Redesigning a Minibinder Against a PadR Domain

The target is a PadR-family transcription regulator N-terminal domain protein from Bacillota, and the starting design is a helical binder of 68 residues.

Target: MIGGSTNLLVLTLLQEQDRYGYEMIKELESRSDRTFLFKEGTLYPVLHKLENNGLVTSYMAKGETGKERKYYKITGKGQKQLAEEKQTWETFSVSVNKVIGGNAHAFS

Starting design: MESKVEKMEKVFAQNPEMKEVFEEMKAAAKENGLSDDDVVDFIFEYVDDFYPDNEKMAKAIKEFKASQ

Predicted starting complex, target first:
């Protein structure tokens, strides 16, 4: 399980809607049945780097409790990067399945 | 005088779990081109956006703020 997928996961969540840190952590835990958990403190540096590279932006807005939170938003550049990374992942997955002889949905 | 990084390190080191968290945050920051000072700023300003229910984190931040 490789940490390079953190960018793919983060950008996927932000493509759906703007989110602040807690929302991203909870969404990933819920979707993966807790298979993928962010180690404490590892998400922020990823978001900071994505913002520095122009793949996301941030703004302050009120969260569910009314408290001001730092929300992140995917940019057009970020959506392009996400599409490219998804394509790379899909190509890789197909190649792996050819070697191991399995059908991905047959692993259930 | 101790730096902010040194002060925060001491506060987090009082709990082995929080010491590990701080070390992991520094390692992740370095991997992404950030400094230890950036970690301190994140903890002080934004960490609650990520871990609003973490009482040990909140205690550490409160203790750090009280140090000056």
């Amino acid at each position: 399980m490789i940490g390079g997928s953190t960018n793919l996961l983060v950008l996927t969540l932000l493509q759906e809607q703007d989110r602040y840190g807690y929302e991203m952590i909870k969404e990933l835990e819920s979707r993966s049945d807790r298979t993928f958990l962010f180690k404490e403190g590892t998400l922020y540096p990823v978001l900071h780097k994505l913002e520095n590279n122009g793949l996301v932006t941030s703004y302050m807005a009120k969260g569910e409790t009314g408290k001001e939170r730092k929300y992140y938003k995917i940019t057009g550049k970020g959506q392009k990067q996400l599409a490219e990374e998804k394509q790379t992942w899909e190509t890789f997955s197909v190649s792996v399945n050819k070697v191991i002889g399995g059908n991905a949905h047959a692993f259930s | 005088m101790e730096s902010k990084v040194e002060k925060m390190e001491k506060v987090f080191a009082q709990n082995p779990e929080m010491k590990e968290v701080f070390e992991e945050m520094k390692a992740a920051a370095k991997e992404n081109g950030l400094s230890d000072d950036d970690v301190v700023d994140f903890i002080f300003e934004y960490v609650d956006d990520f871990y609003p229910d973490n009482e040990k984190m909140a205690k550490a931040i409160k203790e750090f703020k009280a140090s000056q």

The design meets the target with its second and third helices and neighboring loops. In helix 2, binder V21, M25, A28 and N32 run along target E40, G41, T42, P45 and K49, and the following loop sets binder L34 against target P45 and H48. In helix 3, binder F42 rests on target Y44, binder D48 forms salt bridges with target K67 and R69, and binder F50 lies against target I25 and Y44.

Every structure and outcome here comes from prediction, not laboratory measurement. Each variant is built on, and compared with, the best design so far, called the reference. Residues belong to the binder unless marked as the target's.

1. Introduced into this binder, L34F and D48E are a predicted improvement for binding. In the loop after helix 2, F34 keeps leucine's contacts with target P45 and H48 and also reaches target K49. E48 gives up the aspartate's salt bridges and only grazes target R69, while D49 gains a hydrogen bond to the backbone of target G21. The broader aromatic surface may outweigh the lost ion pairs, but the two effects cannot be separated. This variant becomes the reference.

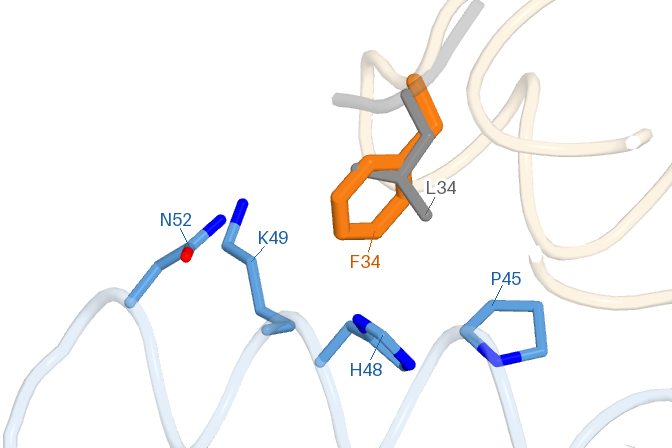
L34F beside target P45, H48, K49 and N52, with the old side chain in gray, the new one in orange and target residues in blue. Each close-up shows one of several predicted models, with close polar atoms joined by dashes; the description keeps to bonds found in a majority of the models.

2. As the model sees it, F34Y, E45Q and E48Q together are a large loss for binding. In helix 3, E45 hydrogen-bonds to target H48 and Y72, whereas Q45 keeps only the bond to the tyrosine. Y34 loses touch with target K49, and Q48 remains peripheral. A neutral amide may be a poorer partner for the histidine than a carboxylate, though helix 2 also sheds contacts. The reference stands.

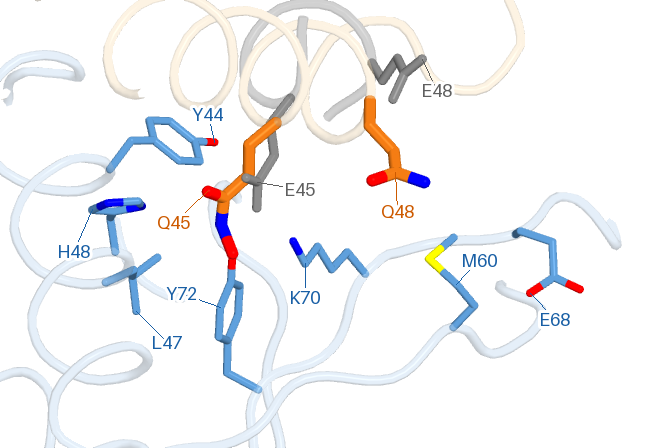
E45Q and E48Q near target Y44, H48, M60, E68, K70 and Y72.

3. When V21T, N32L and F42Y are introduced, the complex is predicted to be far weaker. In the reference, V21 brushes target E40 and G41, N32 meets target K49, and F42 lies on target Y44, P45 and H48. The variant cannot be placed reliably on the target, so there are no new contacts to explain the loss. It is discarded.

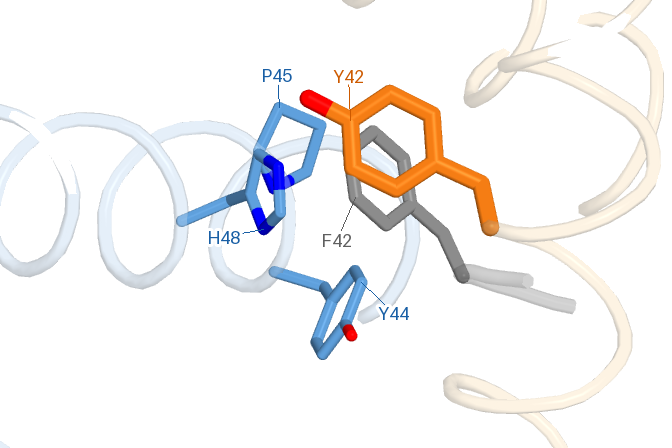
F42Y with target Y44, P45 and H48.

4. With N32L and F42Y alone, predicted affinity is about level with the reference. L32 adds nonpolar contact with target P45 and V46, and its backbone hydrogen-bonds to target K49, while Y42 loses contact with target Y44. A gain and a loss may be cancelling. The comparison with variant 3 implicates V21T, at least in that combination. Neither mutation is kept.

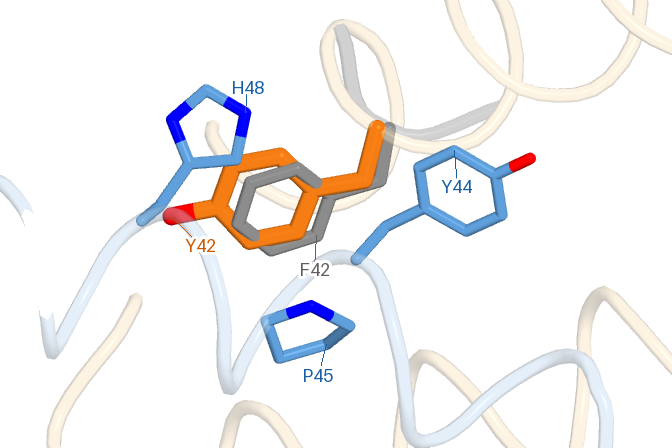
F42Y alongside target Y44, P45 and H48.

5. In this binder, V21T, E48Y and P52F are a major predicted setback. The reference has E48 at the fringe of target R69 and the backbone of P52 hydrogen-bonded to target K67. Two new aromatic rings might crowd this edge, and removing proline might loosen the loop, but no dependable pose emerges to test either idea. The reference is unchanged.

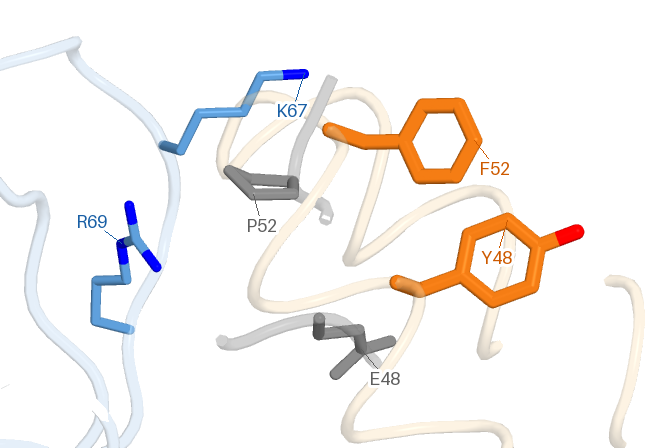
P52F and E48Y, laid onto the reference pose, near target K67 and R69.

6. By the model's account, A29G, N32L and F34L make little difference to binding. L32 again covers target P45, V46 and K49, while L34 loses the ring's contact with target H48. G29, like alanine, hardly meets target P45. D38 gains a hydrogen bond to target N52, but helix 2 gives up contacts elsewhere. The exchanges appear to balance, and the reference stays.

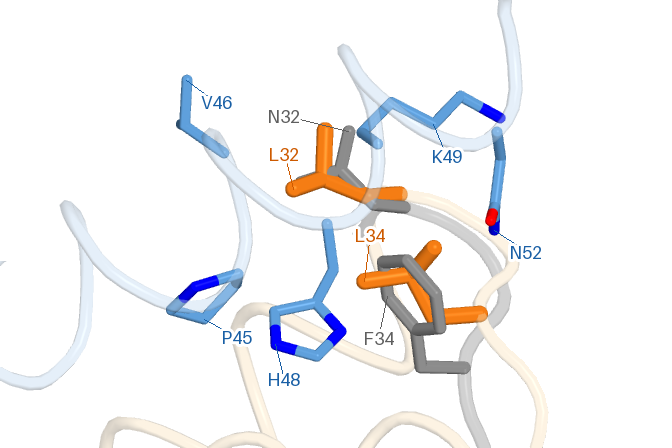
F34L and N32L against target P45, V46, H48, K49 and N52.

7. When F34L and E45Q are introduced, the modelled complex is weaker. L34 no longer reaches target K49, and Q45 again loses the hydrogen bond to target H48 while keeping that to target Y72. Because F34L is tolerated in variant 6, suspicion falls on E45Q, although L32 may have compensated for the smaller side chain there. Both mutations are dropped.

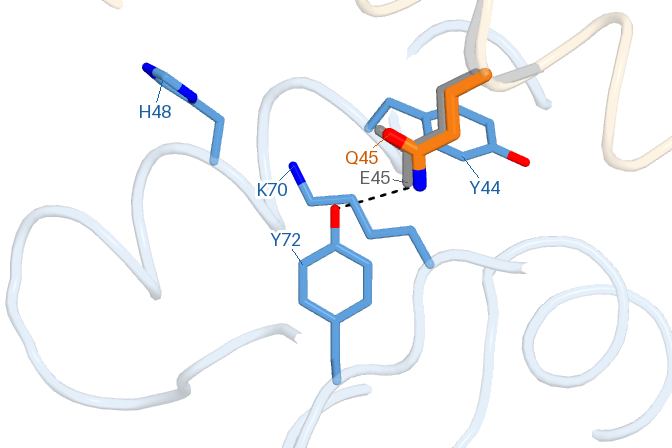
E45Q among target Y44, H48, K70 and Y72.

8. For Q14G, V21T and F50M, predicted affinity shows no real departure from the reference. Position 14 has no lasting contact with the target, and T21 skims target E40 and G41 as valine does. M50 preserves phenylalanine's contacts with target Y22 and I25, suggesting that a flexible hydrophobic chain can replace this ring. V21T is evidently not harmful in every setting. The reference is retained.

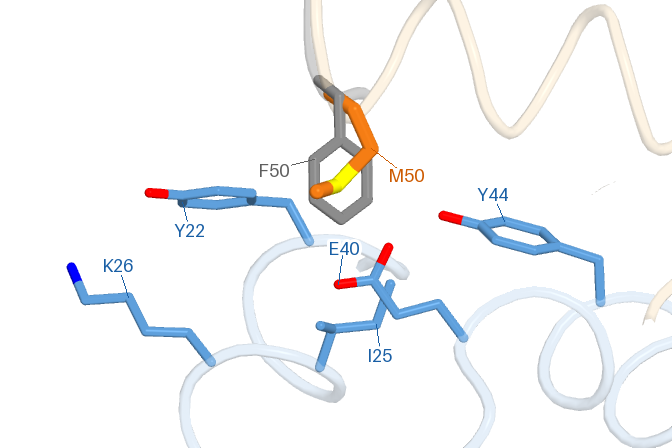
F50M near target Y22, I25, K26, E40 and Y44.

9. Introduced together, K7R, N32L and F34L are a severe setback for predicted binding. No reliable complex forms in the model. The mutations at 32 and 34 are tolerated in variant 6, which has A29G in place of K7R, and K7 in helix 1 makes no persistent target contact. The contacts therefore do not explain the result, and the variant is set aside.

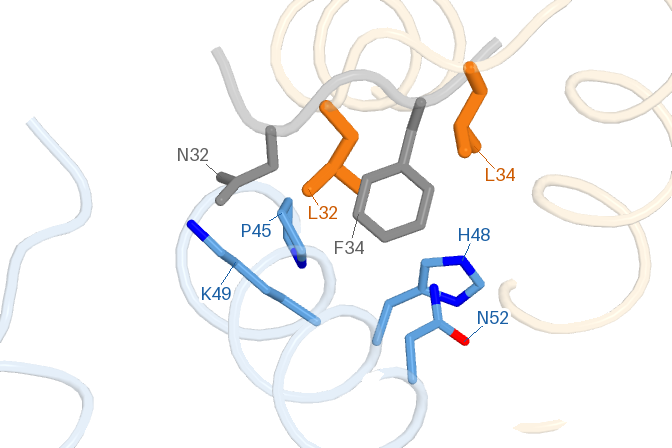
F34L and N32L beside target P45, H48, K49 and N52.

10. In the model's view, F42Y, E45Q and I61L are a heavy loss for binding. Y42 keeps phenylalanine's contacts, and position 61 in helix 4 stays off the interface. Q45 still lies against target Y44 and K70, but the hydrogen bonds to target H48 and Y72 are both gone. Their loss is a plausible cause, along with reduced contact from helix 2. None is carried forward.

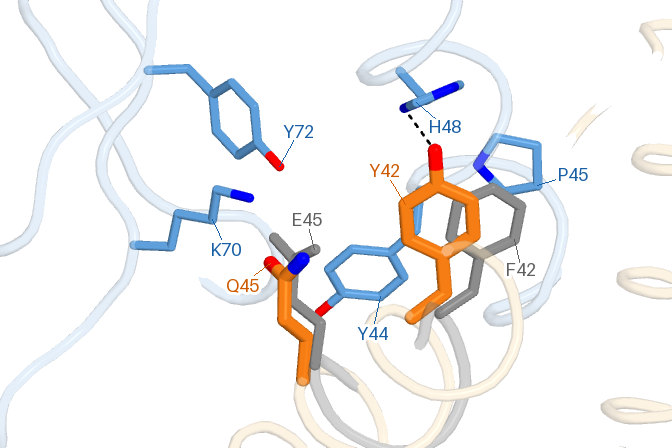
E45Q and F42Y with target Y44, P45, H48, K70 and Y72.

11. With A28E, Y46W and P52Q in place, the complex is expected to be much weaker. In the reference, A28 sits on target T42 and P45, Y46 on target Y44, and P52 beside target K67. The variant has no trustworthy pose. A bulkier ring at 46 or a freer loop at 52 could be responsible, but no single mutation can be blamed. The reference holds.

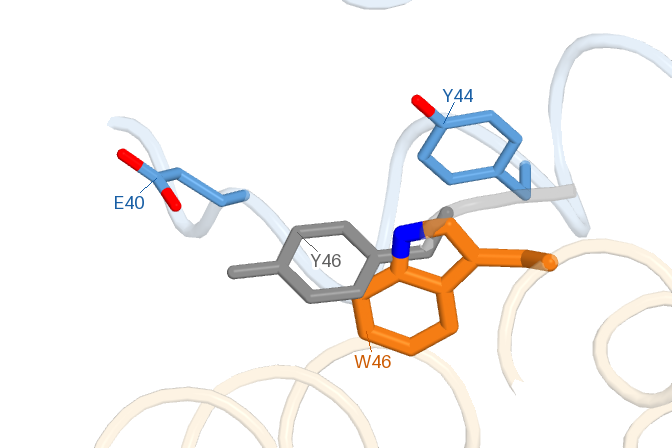
Y46W, laid onto the reference pose, near target E40 and Y44.

12. For M18V, A28E and N32L, predicted affinity improves on the reference. L32 extends from target K49 onto target P45 and V46, a nonpolar patch suited to leucine. E28 keeps alanine's contacts with target T42 and P45, presumably through its methylene groups. V18 makes no steady target contact, V21 settles against target E40, and F42 leaves target Y44. N32L brought no net gain in earlier combinations, so the credit belongs to the set. This variant becomes the reference.

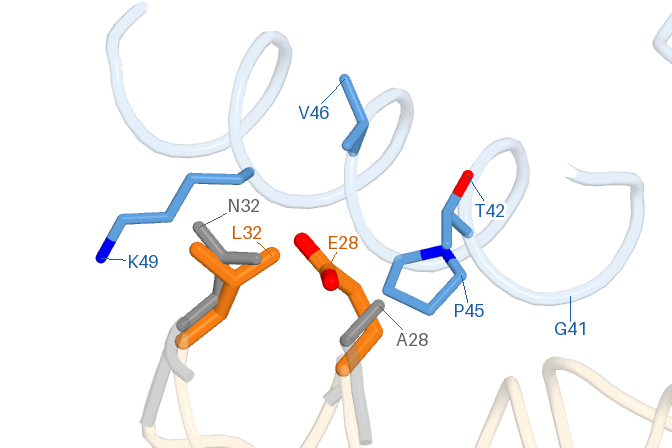
A28E and N32L along target G41, T42, P45, V46 and K49.

13. In this binder, K4R, K26F and F42Y are a large predicted setback. Neither lysine has a stable target contact, while F42 lies on target P45 and H48. The added hydroxyl may fit poorly here, although variant 4 accommodates it, or the other mutations may disturb the binder's fold. With no credible pose the cause stays open, and the reference is kept.

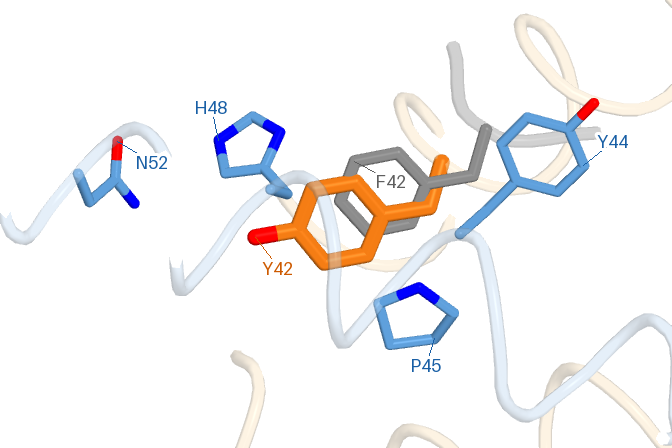
F42Y near target Y44, P45, H48 and N52.

14. As modelled, M1G, F42Y and I61L amount to a steep loss for binding. Again the binder finds no reliable placement. Positions 1 and 61 lie off the interface, leaving F42Y as the only change to a contacting residue. This adds to the case against tyrosine at 42 without isolating it. The variant is discarded.

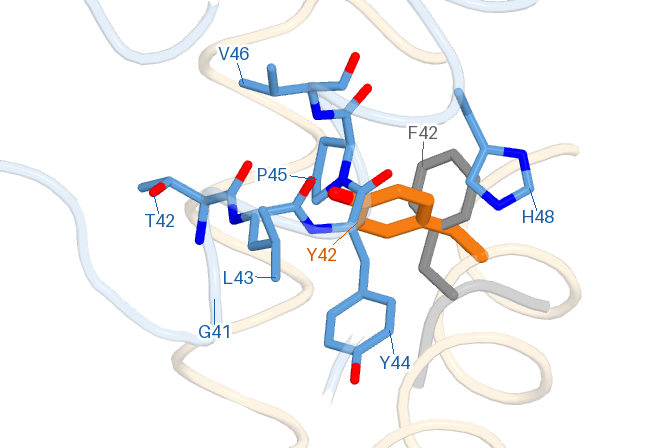
F42Y, laid onto the reference pose, beside target G41 through V46 and H48.

15. When E24R, A29G and L32Q are introduced, the predicted complex is far weaker. E24 forms a salt bridge with target K39, and R24 replaces it with neighboring positive charges. Q32 withdraws from target P45 and V46 and only grazes target K49, while G29 loses alanine's faint contact. Charge repulsion and lost hydrophobic packing are both likely contributors. The reference stands.

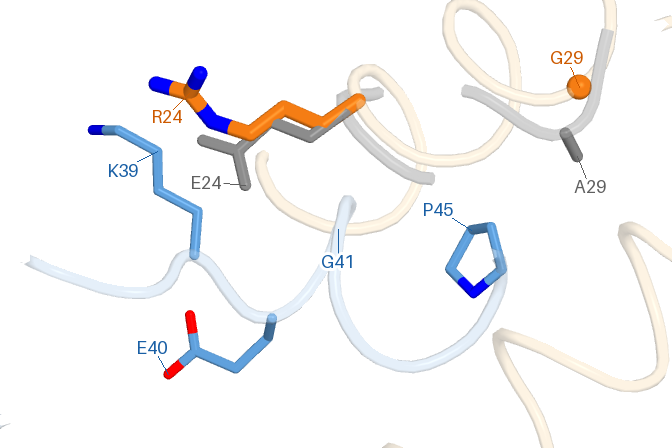
E24R and A29G near target K39, E40, G41 and P45.

16. For A29I, E45L and D53N, computed affinity falls far below the reference. L45 still touches target Y44 and K70 but cannot hydrogen-bond to target H48 or Y72. N53, in the loop after helix 3, loses the salt bridge to target K67. I29 gains contact with target G41 as the packing of helix 2 shifts. The added nonpolar surface apparently cannot replace the polar pairings, and the mutations are dropped.

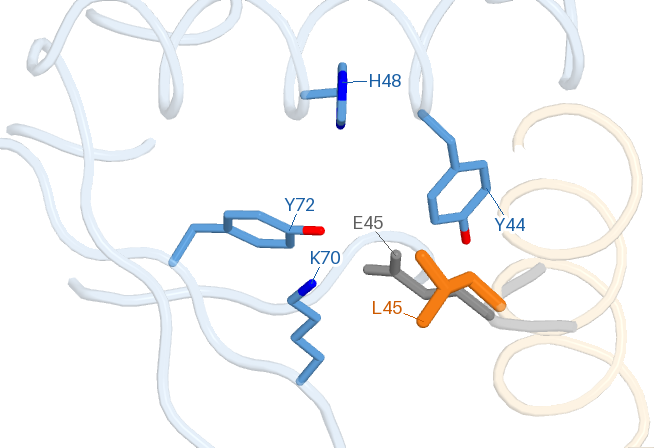
E45L among target Y44, H48, K70 and Y72.

17. Introduced into this binder, L32M, F34W and E48Q are a major setback for expected binding. In the reference, L32 and F34 jointly cover target P45, V46, H48 and K49, while E48 scarcely meets target R69. Tryptophan may be too large beside a methionine, but the model gives no firm pose to confirm this. The reference is unchanged.

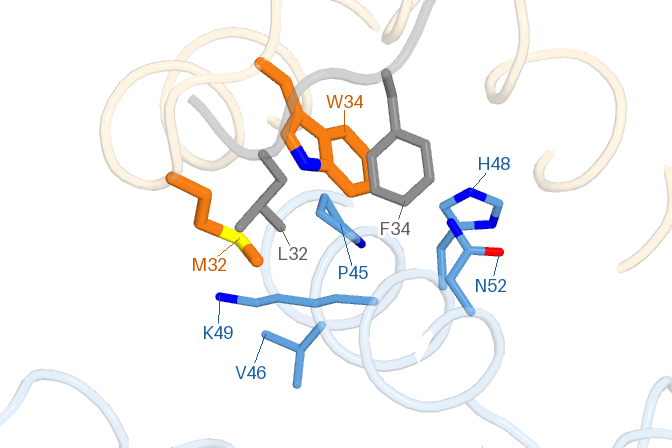
L32M and F34W beside target P45, V46, H48, K49 and N52.

18. By the model's reckoning, F42Y, E45Q and D49A are a large loss for binding. In the reference, D49 hydrogen-bonds to the backbone of target G21 and Y22 and to target Y44. Alanine has no polar side chain to support that network, and E45Q removes a second carboxylate from the same helix. No reliable pose results, so this explanation is tentative. The variant is not kept.

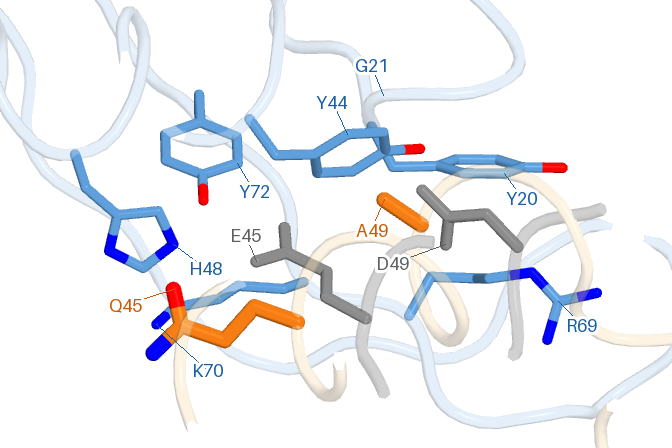
D49A and E45Q, laid onto the reference pose, near target Y20, G21, Y44, H48, K70 and Y72.

19. When E28V, E48W and P52T are introduced, the complex is predicted to be much weaker. V28 keeps the contacts with target T42 and P45, and T52 stays against target K67. W48 even gains hydrogen bonds to target K67 and the backbone of target E68. The contacts do not account for the decline, which shows that more of them need not mean a better design. The reference stays.

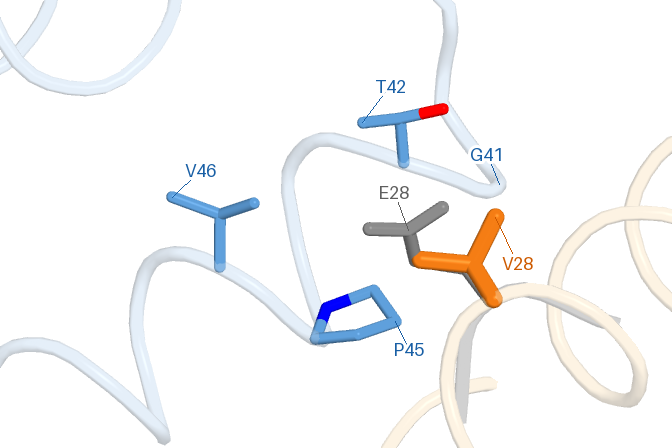
E28V against target G41, T42, P45 and V46.

The best design is variant 12, carrying M18V, A28E, N32L, L34F and D48E. Its interface is modelled with confidence, and it is predicted to bind far better than the starting design.

Final design: MESKVEKMEKVFAQNPEVKEVFEEMKAEAKELGFSDDDVVDFIFEYVEDFYPDNEKMAKAIKEFKASQ

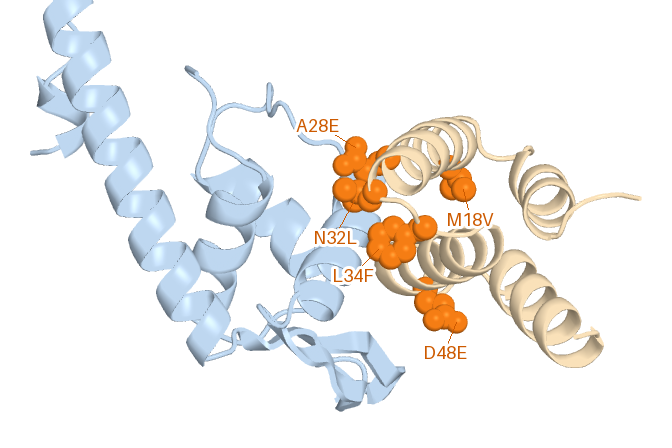
The whole final complex, with the target in pale blue, the binder in pale orange and side chains that differ from the start as orange spheres.

Against this target, the predictions favor hydrophobic cover for the helix bearing target P45, V46, H48 and K49, supplied by binder L32, F34 and F42, with M25 and E28 continuing the contact toward target G41 and T42. Binder position 50 suits a hydrophobic side chain against target Y22 and I25, either phenylalanine or methionine.

Around this packing, they favor acidic groups with specific partners: binder E45 for target H48 and Y72, D49 for target Y44 and the backbone of target G21 and Y22, E24 for target K39, and D53 for target K67. Every variant that replaces E45 fares worse, whereas the starting salt bridges at position 48 appear dispensable.

The predictions argue against neutralizing or reversing the charges at 24, 45, 49 and 53, placing a polar residue at 32, enlarging F34 or Y46, putting an aromatic residue at 48, or replacing P52. Tyrosine at 42 is at best part of a neutral variant. Since all these mutations are tested in groups, the evidence is strongest where a pattern recurs, as at position 45.